# Redesigning an antibody Fv against a BlaI/MecI/CopY family regulator

The target is a BlaI/MecI/CopY family transcriptional regulator from Gemmataceae.

Target sequence: MADNRPDLSDTERDVLKALWEHGPCPVRKLLEVFQDQGRLWAYTTLQTLLTRLTGKGYARSEKSGTALNYEATLSKEEFLQDRLTALADDVCDGTSSPLMLALVEGGKLSAQEIEQLRAMLDHLEEEGKKPQKGDR

Starting Fv, numbered sequentially along each chain: VH: EVQLQESGPGLVKPSQSLSLTCTVTGYSITSPAFWNWLRQLPGNKLEWMGYIEYEGQTFYNPSLKRRISITRDTSKNQFFLQLNSVTTEDTATYYCARPLSYDTFAFGYWGQGTSVTVSS VL: DIQMTQTTSSLSASLGDRVTISCRASQDIDKYLNWYQQKPDGTVKLLIYYTSKLQSGVPSRFSGSGSGTDYSLTISNLDQDDIATYFCQQDFGLPFTFGGGTKLEIK

Structure prediction before any mutation:
Amino acid sequence: MADNRPDLSDTERDVLKALWEHGPCPVRKLLEVFQDQGRLWAYTTLQTLLTRLTGKGYARSEKSGTALNYEATLSKEEFLQDRLTALADDVCDGTSSPLMLALVEGGKLSAQEIEQLRAMLDHLEEEGKKPQKGDR
Amino acid sequence: EVQLQESGPGLVKPSQSLSLTCTVTGYSITSPAFWNWLRQLPGNKLEWMGYIEYEGQTFYNPSLKRRISITRDTSKNQFFLQLNSVTTEDTATYYCARPLSYDTFAFGYWGQGTSVTVSS
Amino acid sequence: DIQMTQTTSSLSASLGDRVTISCRASQDIDKYLNWYQQKPDGTVKLLIYYTSKLQSGVPSRFSGSGSGTDYSLTISNLDQDDIATYFCQQDFGLPFTFGGGTKLEIK
Repeated sequence: MADNRPDLSDTERDVLKALWEHGPCPVRKLLEVFQDQGRLWAYTTLQTLLTRLTGKGYARSEKSGTALNYEATLSKEEFLQDRLTALADDVCDGTSSPLMLALVEGGKLSAQEIEQLRAMLDHLEEEGKKPQKGDR
Repeated sequence: EVQLQESGPGLVKPSQSLSLTCTVTGYSITSPAFWNWLRQLPGNKLEWMGYIEYEGQTFYNPSLKRRISITRDTSKNQFFLQLNSVTTEDTATYYCARPLSYDTFAFGYWGQGTSVTVSS
Repeated sequence: DIQMTQTTSSLSASLGDRVTISCRASQDIDKYLNWYQQKPDGTVKLLIYYTSKLQSGVPSRFSGSGSGTDYSLTISNLDQDDIATYFCQQDFGLPFTFGGGTKLEIK
């Protein structure tokens, strides 16, 4: 599997976000979304951006009748994991603990976020205690 | 290495059709890519004319709408330009081109260009 | 259609000089801007894509910059081989469009 998806431009990221919110959907639906945000793009501009996302592996299309519907290939969570992994590989020699420590030490976590993290860590700790082969 | 080469008649009479061939070597035209025609009109005016992509779908410059047709022959690894009802305004150097990859329209591969004159 | 404007149609400079060629888009093109070199014999070569990415085989004395609507190509240490016409092109949206070109002469 190609682990190193190309980087996105700011505009491409905005289109991917719209796919997470509204996909699967045709180009015309996405155009309305951006028009409502004050972005007055031509239909062909958005079509070109979707072609790029598809070529980069972040979107795919499927024919439904006479129209193409686009959807994201990764969920928001999968995208975040993919990007953080690439960053860890690039800067942290493949370890993710420096990234986690940087976020925690930044002091921007709410009490709710701290509790969510605690629950996730507790769940991970419970999985690690189960006796099973290939727990990697 | 990917190479593109234009061929076709250099002189066409007004009101007739201009037909050009781009021969591609080193890459299958059914592999992911966009196959483009461009032209340079007098005064250094480069104009993108349209493309046919690897699944056969076409997109044309609206300025040439109803006059332009881009087709391909996958068995010969060629794609074609047809421009109908030409006038002297269509006198130009014509290029075929392919982007660097399927996720960009930065044209990394160009033919050498072929000069076409539209004259009585 | 997105219009691309190169206001300088020709430019004259000396060997070893540094020149900057400007390109303006009629709307924000989010760095989807490419630069080409056309030699006098008509051959065309990609130099820079996505504003600042240097195409393989292009000397590092070529560089690009810009954002929004304003972009530039810089050629350092001008060489005789740089006699050419330079075009910008946007690939933000169809139809793809080119600037009018800037002809560079050495002397």

All structures and effects on binding described here are a model's predictions, not measurements.

## 1. Light Y32L

The light Y32L substitution, in CDR-L1, is predicted to reduce affinity for the target sharply. In the starting design, our first template, light Tyr32 hydrogen-bonds to target Ser9 and Glu12 and lies against Glu12, Leu49 and Arg52. With leucine, the antibody cannot be placed reliably on the target. Leucine has neither the hydroxyl nor the flat ring, so it probably gives up polar and packing contacts together. The template is unchanged.

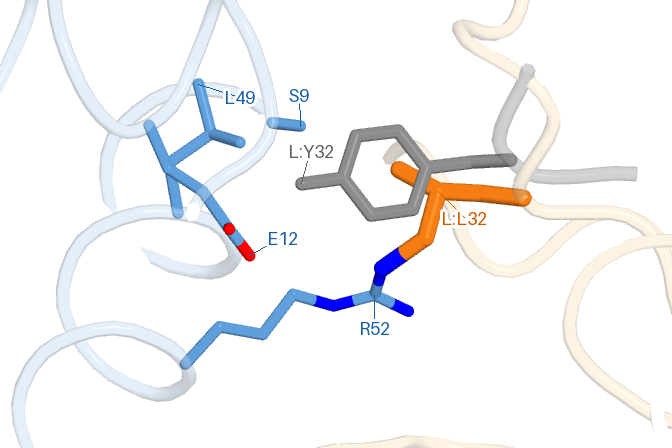
Light Y32L, with the old side chain in gray, the new one in orange, and target Ser9, Glu12, Leu49 and Arg52 in blue. These views use one predicted model apiece and draw its polar contacts as dashes; the text counts only contacts that most of the models share.

## 2. Heavy S101P

Our calculations indicate that heavy S101P, in CDR-H3, favors complex formation. Neither serine nor proline keeps a steady contact with the target, but contacts shift elsewhere. Heavy Asp103 leaves target Gly55 and forms a salt bridge with Lys56, light Tyr50 settles against target Ser9, and light Phe92 reaches target Trp41. Proline restricts the backbone, so it may help by holding the loop in a suitable shape. This mutant becomes the template.

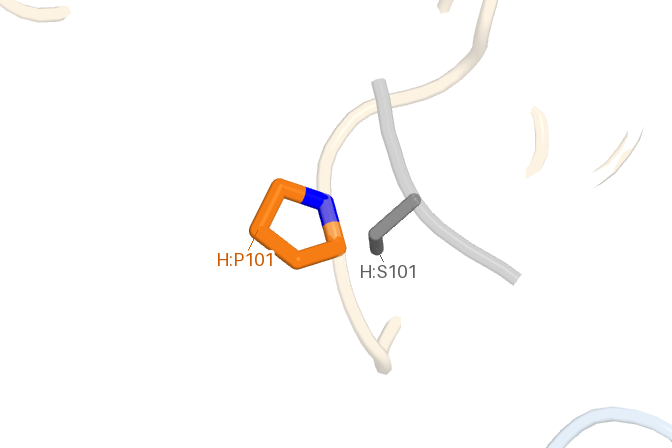
Heavy S101P, with no target residue near enough to be drawn.

## 3. Heavy T104Y

The heavy T104Y mutant underperforms the template in predicted binding. Heavy Thr104, in CDR-H3, only grazes target Arg52, and tyrosine does the same. The larger side chain gains nothing visible, but the contacts do not explain the decline. Threonine stays.

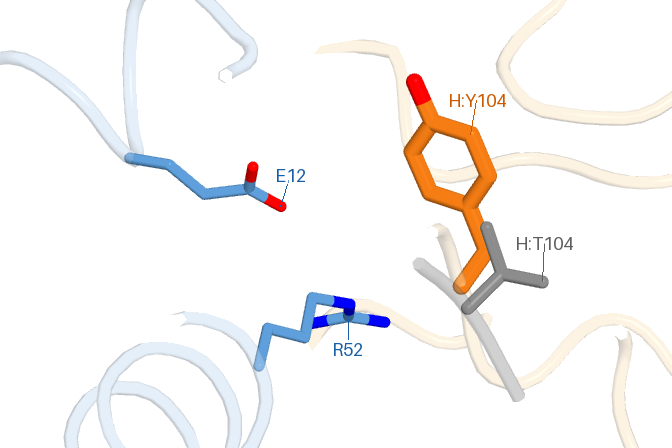
Heavy T104Y with target Glu12 and Arg52.

## 4. Heavy Y102F and light F96M

Together, heavy Y102F and light F96M are predicted to enhance affinity. In CDR-H3, heavy Tyr102 rests on target Pro6 and Gly55, whereas phenylalanine, the same ring without its hydroxyl, rests on Pro6 and Lys56. In CDR-L3, light Phe96 brushes target Thr48, and the more flexible methionine makes no lasting contact.

Heavy Asp103 loses its salt bridge to target Lys56, but heavy Thr104 now meets target Thr51. Target Thr48 also gains a backbone hydrogen bond from light Phe92 and packing from light Leu94. A closer fit along this helix may explain the gain, though neither substitution can be credited alone. Both enter the template.

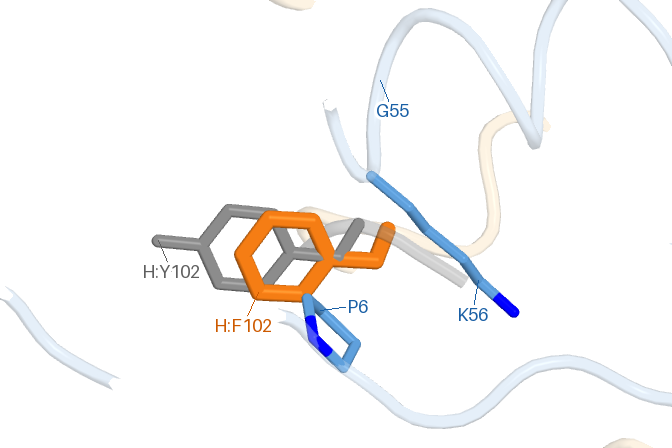
Heavy Y102F with target Pro6, Gly55 and Lys56.

## 5. Light D30L

Our calculations indicate that light D30L strongly disfavors complex formation. Light Asp30, in CDR-L1, hydrogen-bonds to target Thr11, and the mutant has no dependable bound arrangement. Leucine is similar in size, but its side chain cannot accept a hydrogen bond, which suggests that polarity matters here. The template keeps aspartate.

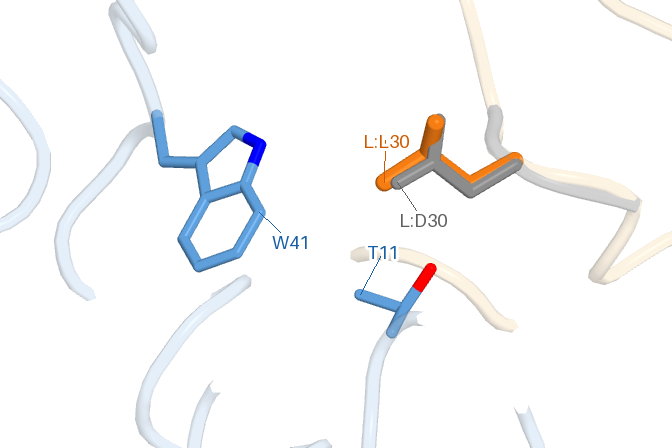
Light D30L laid onto the template's pose, with target Thr11 and Trp41.

## 6. Light L94H

The light L94H mutant's predicted binding falls far below the template's. Light Leu94, in CDR-L3, makes a backbone hydrogen bond to target Thr44 and fits against Thr44 and Thr48. With histidine, the binding mode becomes uncertain. Leucine can nestle against threonine methyl groups, and a rigid, polar ring may fit them poorly. Leucine is retained.

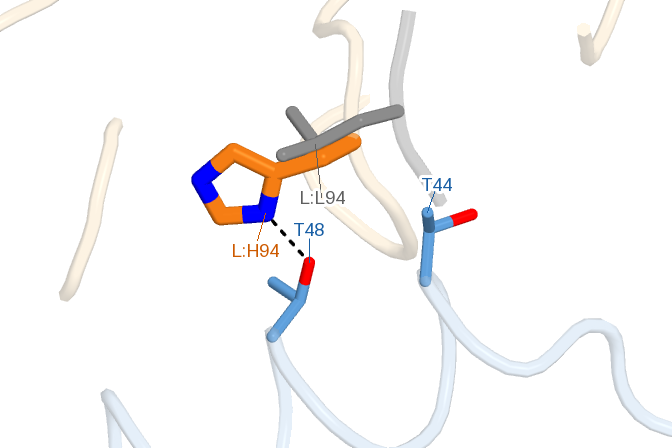
Light L94H with target Thr44 and Thr48.

## 7. Light Y32Q

The light Y32Q substitution is expected to reduce affinity greatly. In this template, light Tyr32 hydrogen-bonds to target Ser9 and Glu12 and contacts Thr11, Glu12, Leu49 and Arg52. The mutant yields no trustworthy complex. Glutamine can form hydrogen bonds, yet it fails as leucine does, so the site seems to need tyrosine's shape and reach more than polarity or hydrophobicity alone. The template stands.

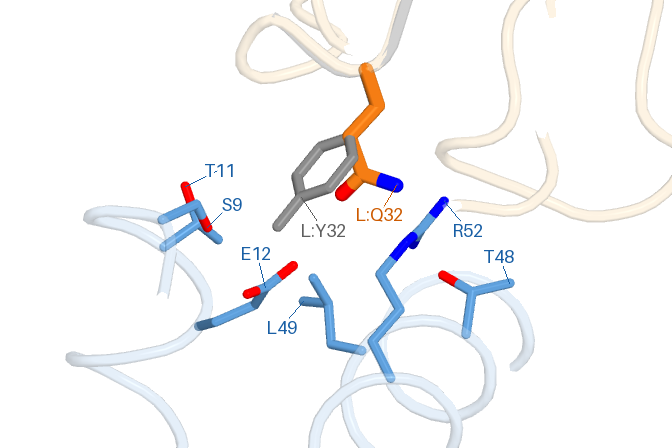
Light Y32Q laid onto the template's pose, with target Ser9, Thr11, Glu12, Thr48, Leu49 and Arg52.

## 8. Light L94Y

By our calculations, light L94Y strongly disfavors complex formation. Leucine's contacts with target Thr44 and Thr48 give way to an interface too uncertain to interpret. Tyrosine, like histidine, puts a ring where a branched aliphatic side chain sits, and it may displace the backbone hydrogen bond as well. The mutant is set aside.

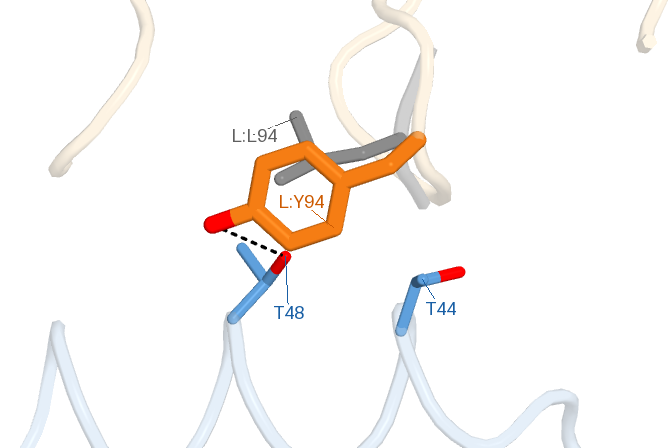
Light L94Y with target Thr44 and Thr48.

## 9. Heavy F34P

The heavy F34P mutant underperforms the template by a wide margin in modelled binding. Heavy Phe34, in CDR-H1, leans on target Thr51, while proline keeps no steady contact. Proline removes the ring and also the backbone amide hydrogen, so lost packing and local distortion could both contribute. Phenylalanine stays.

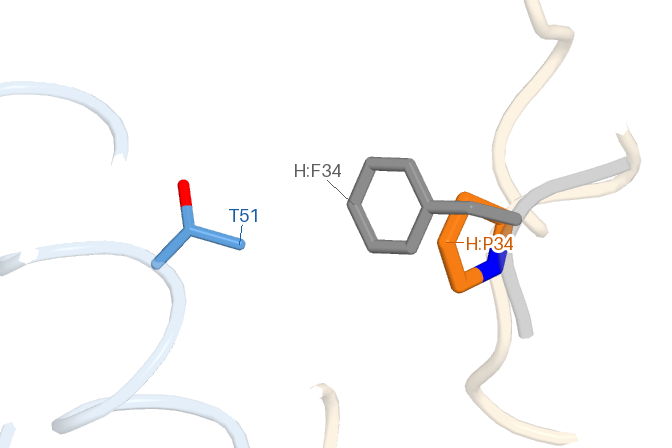
Heavy F34P with target Thr51.

## 10. Heavy F34K

The heavy F34K substitution is predicted to reduce affinity severely. Lysine only skims target Thr51, where phenylalanine packs. The effect spreads to target Thr48, which loses its backbone hydrogen bond from light Phe92 and its packing with light Leu94. A flexible, charged side chain here may unsettle how the helix sits across both chains. The template is unchanged.

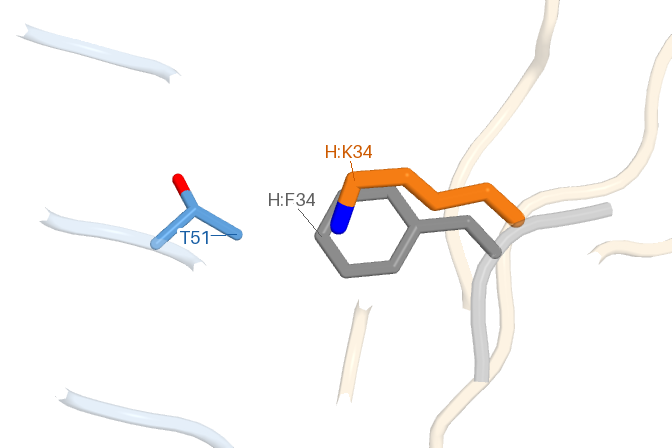
Heavy F34K with target Thr51.

## 11. Light Y32I and light L94R

Our calculations indicate that light Y32I with light L94R strongly disfavors complex formation. The pair replaces both the tyrosine that bonds to target Ser9 and Glu12 and the leucine that covers target Thr44 and Thr48, and no reliable complex emerges. Isoleucine lacks the ring and hydroxyl, while arginine adds length and charge. Both positions are already sensitive on their own, so either change could be responsible. Neither is kept.

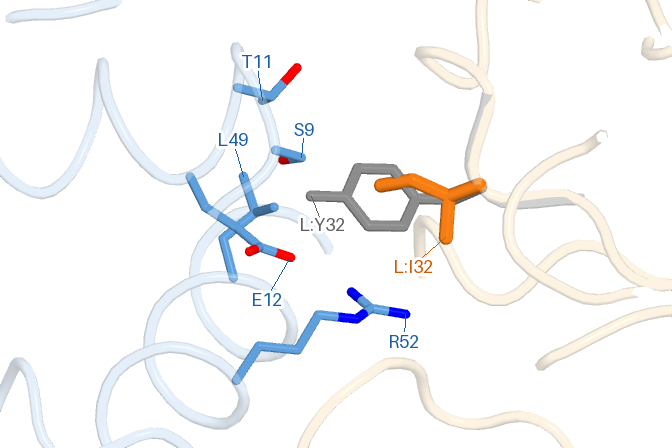
Light Y32I laid onto the template's pose, with target Ser9, Thr11, Glu12, Leu49 and Arg52.

## 12. Light Y50L

The light Y50L mutant's computed binding is far weaker than the template's. Light Tyr50, in CDR-L2, lies against target Ser9, and with leucine the antibody's placement is unresolved. That modest contact hardly explains so large an effect, although the ring might also support nearby binder residues. Tyrosine is retained.

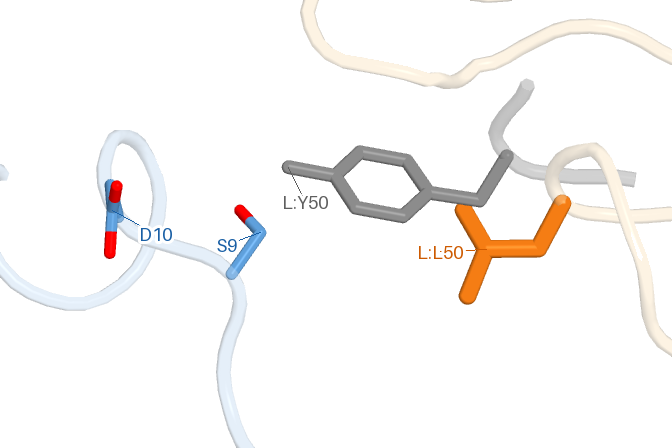
Light Y50L with target Ser9 and Asp10.

## 13. Heavy T104S and light Y32F

Combined, heavy T104S and light Y32F are predicted to reduce affinity steeply. Serine removes a methyl group from the residue touching target Thr51, and phenylalanine removes the hydroxyl suited to bonding with target Ser9 and Glu12. Small as these changes are, the mutant has no well-defined bound position. A need for the hydroxyl would fit every mutant at light position 32, but this pair does not isolate it. The template stands.

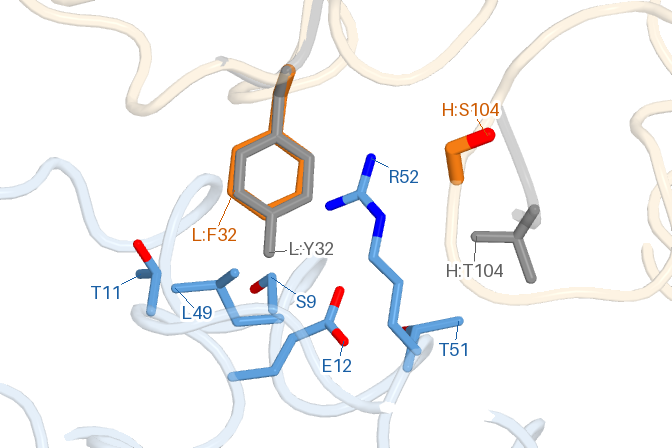
Light Y32F and heavy T104S laid onto the template's pose, with target Ser9, Thr11, Glu12, Leu49, Thr51 and Arg52.

## 14. Light G93Q

Our calculations indicate that light G93Q favors complex formation. Light Gly93, in CDR-L3, has only glancing contact with target Thr44, Thr45 and Thr48. Glutamine packs against target Ala42 and Thr45 and hydrogen-bonds to Thr45, while heavy Phe105 gains contact with target Thr51 and Arg52. The new side chain probably fills unused space and gives a threonine a polar partner. This mutant becomes the template.

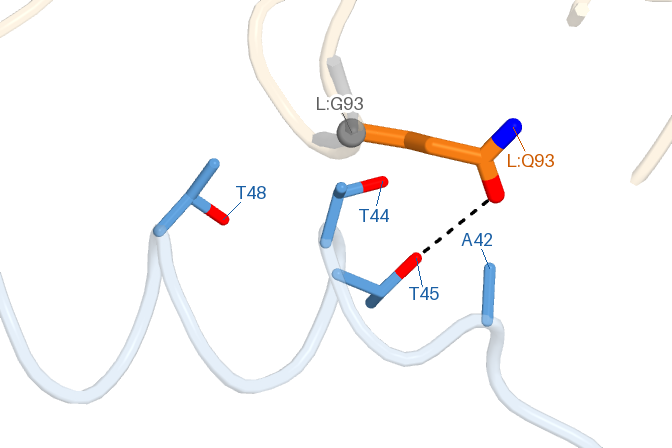
Light G93Q with target Ala42, Thr44, Thr45 and Thr48.

## 15. Heavy F105T

The heavy F105T mutant trails the template in predicted binding. Heavy Phe105, in CDR-H3, spreads over target Thr48, Thr51 and Arg52. Threonine exchanges that packing for a hydrogen bond to Arg52, which apparently does not repay the loss of a broad aromatic surface. Phenylalanine stays.

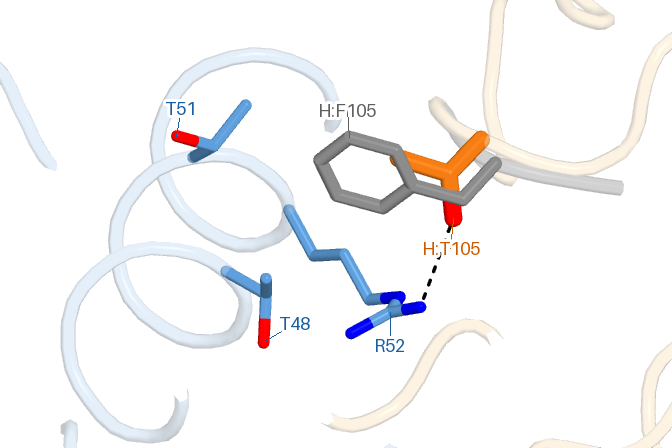
Heavy F105T with target Thr48, Thr51 and Arg52.

## 16. Heavy T104Y

On the current template, heavy T104Y is predicted to be roughly neutral with respect to affinity. Threonine now contacts target Thr51, and tyrosine keeps that contact while extending to Gly55, without a clear benefit. The same substitution is unfavorable in mutant 3, so its effect appears to depend on the surrounding sequence. It is not adopted.

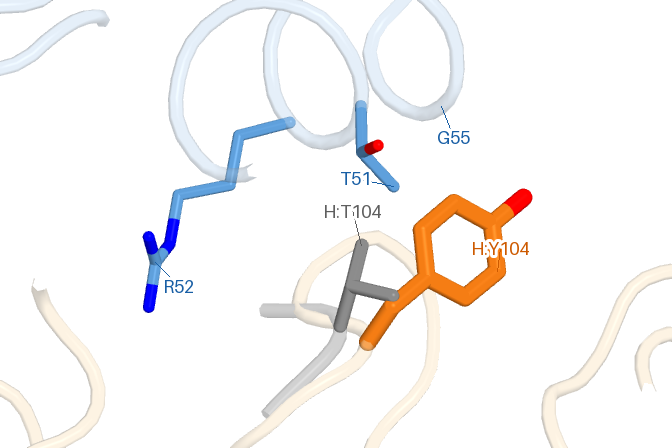
Heavy T104Y with target Thr51, Arg52 and Gly55.

## 17. Heavy F34Q and heavy F105Y

Our calculations indicate that heavy F34Q with heavy F105Y is about neutral toward complex formation. Heavy Gln34 scarcely reaches target Thr51, where phenylalanine packs, and heavy Thr104 also loses its contact there. Heavy Tyr105 preserves the ring's packing on target Thr48, Thr51 and Arg52 and adds a hydrogen bond to Thr51. That bond may offset the losses, or glutamine may simply be less disruptive than proline or lysine. The template is unchanged.

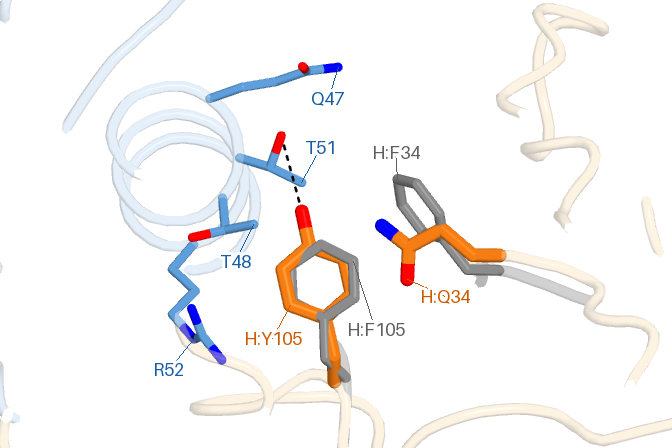
Heavy F105Y and heavy F34Q with target Gln47, Thr48, Thr51 and Arg52.

## The final design and what the target wants

The best design is mutant 14, carrying heavy S101P and Y102F with light G93Q and F96M. It is predicted to bind far better than the starting Fv, and its interface is modelled with confidence.

Final sequence: VH: EVQLQESGPGLVKPSQSLSLTCTVTGYSITSPAFWNWLRQLPGNKLEWMGYIEYEGQTFYNPSLKRRISITRDTSKNQFFLQLNSVTTEDTATYYCARPLPFDTFAFGYWGQGTSVTVSS VL: DIQMTQTTSSLSASLGDRVTISCRASQDIDKYLNWYQQKPDGTVKLLIYYTSKLQSGVPSRFSGSGSGTDYSLTISNLDQDDIATYFCQQDFQLPMTFGGGTKLEIK

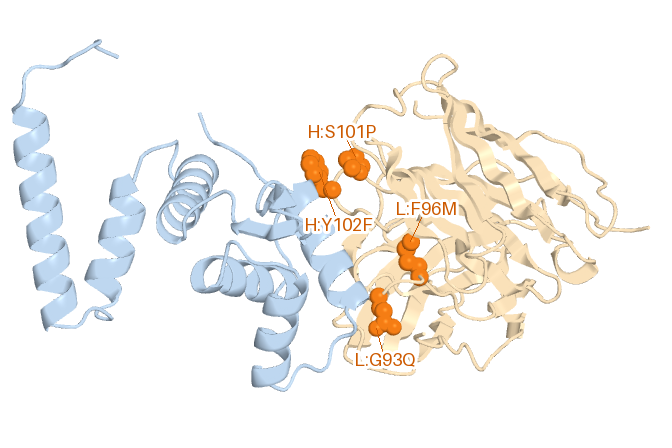
The final complex, with the target in pale blue, the binder in pale orange, and side chains that differ from the start as orange spheres.

Near the target's N-terminus, the predictions favor precise polar contacts supported by rings. Light Tyr32 bonds to target Ser9 and Glu12, light Asp30 bonds to target Thr11, light Tyr50 covers target Ser9, and heavy Phe102 rests on target Pro6.

Along the target helix from Thr44 to Arg52, they favor close packing over the threonines. The light chain supplies an aromatic Phe92, a hydrogen-bonding Gln93 and an aliphatic Leu94, and the heavy chain supplies Thr104 and rings at 34, 59 and 105. Target Arg52 forms salt bridges with light Asp91 and heavy Asp103, though neither is tested by substitution. Proline at heavy 101 is favored without a steady contact of its own.

The predictions argue against replacing light Tyr32, putting leucine at light 30 or 50, placing polar rings at light 94, using proline or lysine at heavy 34, or trading the ring at heavy 105 for a small polar residue. They favor keeping these anchors while adjusting the loops around them and filling the space beside them.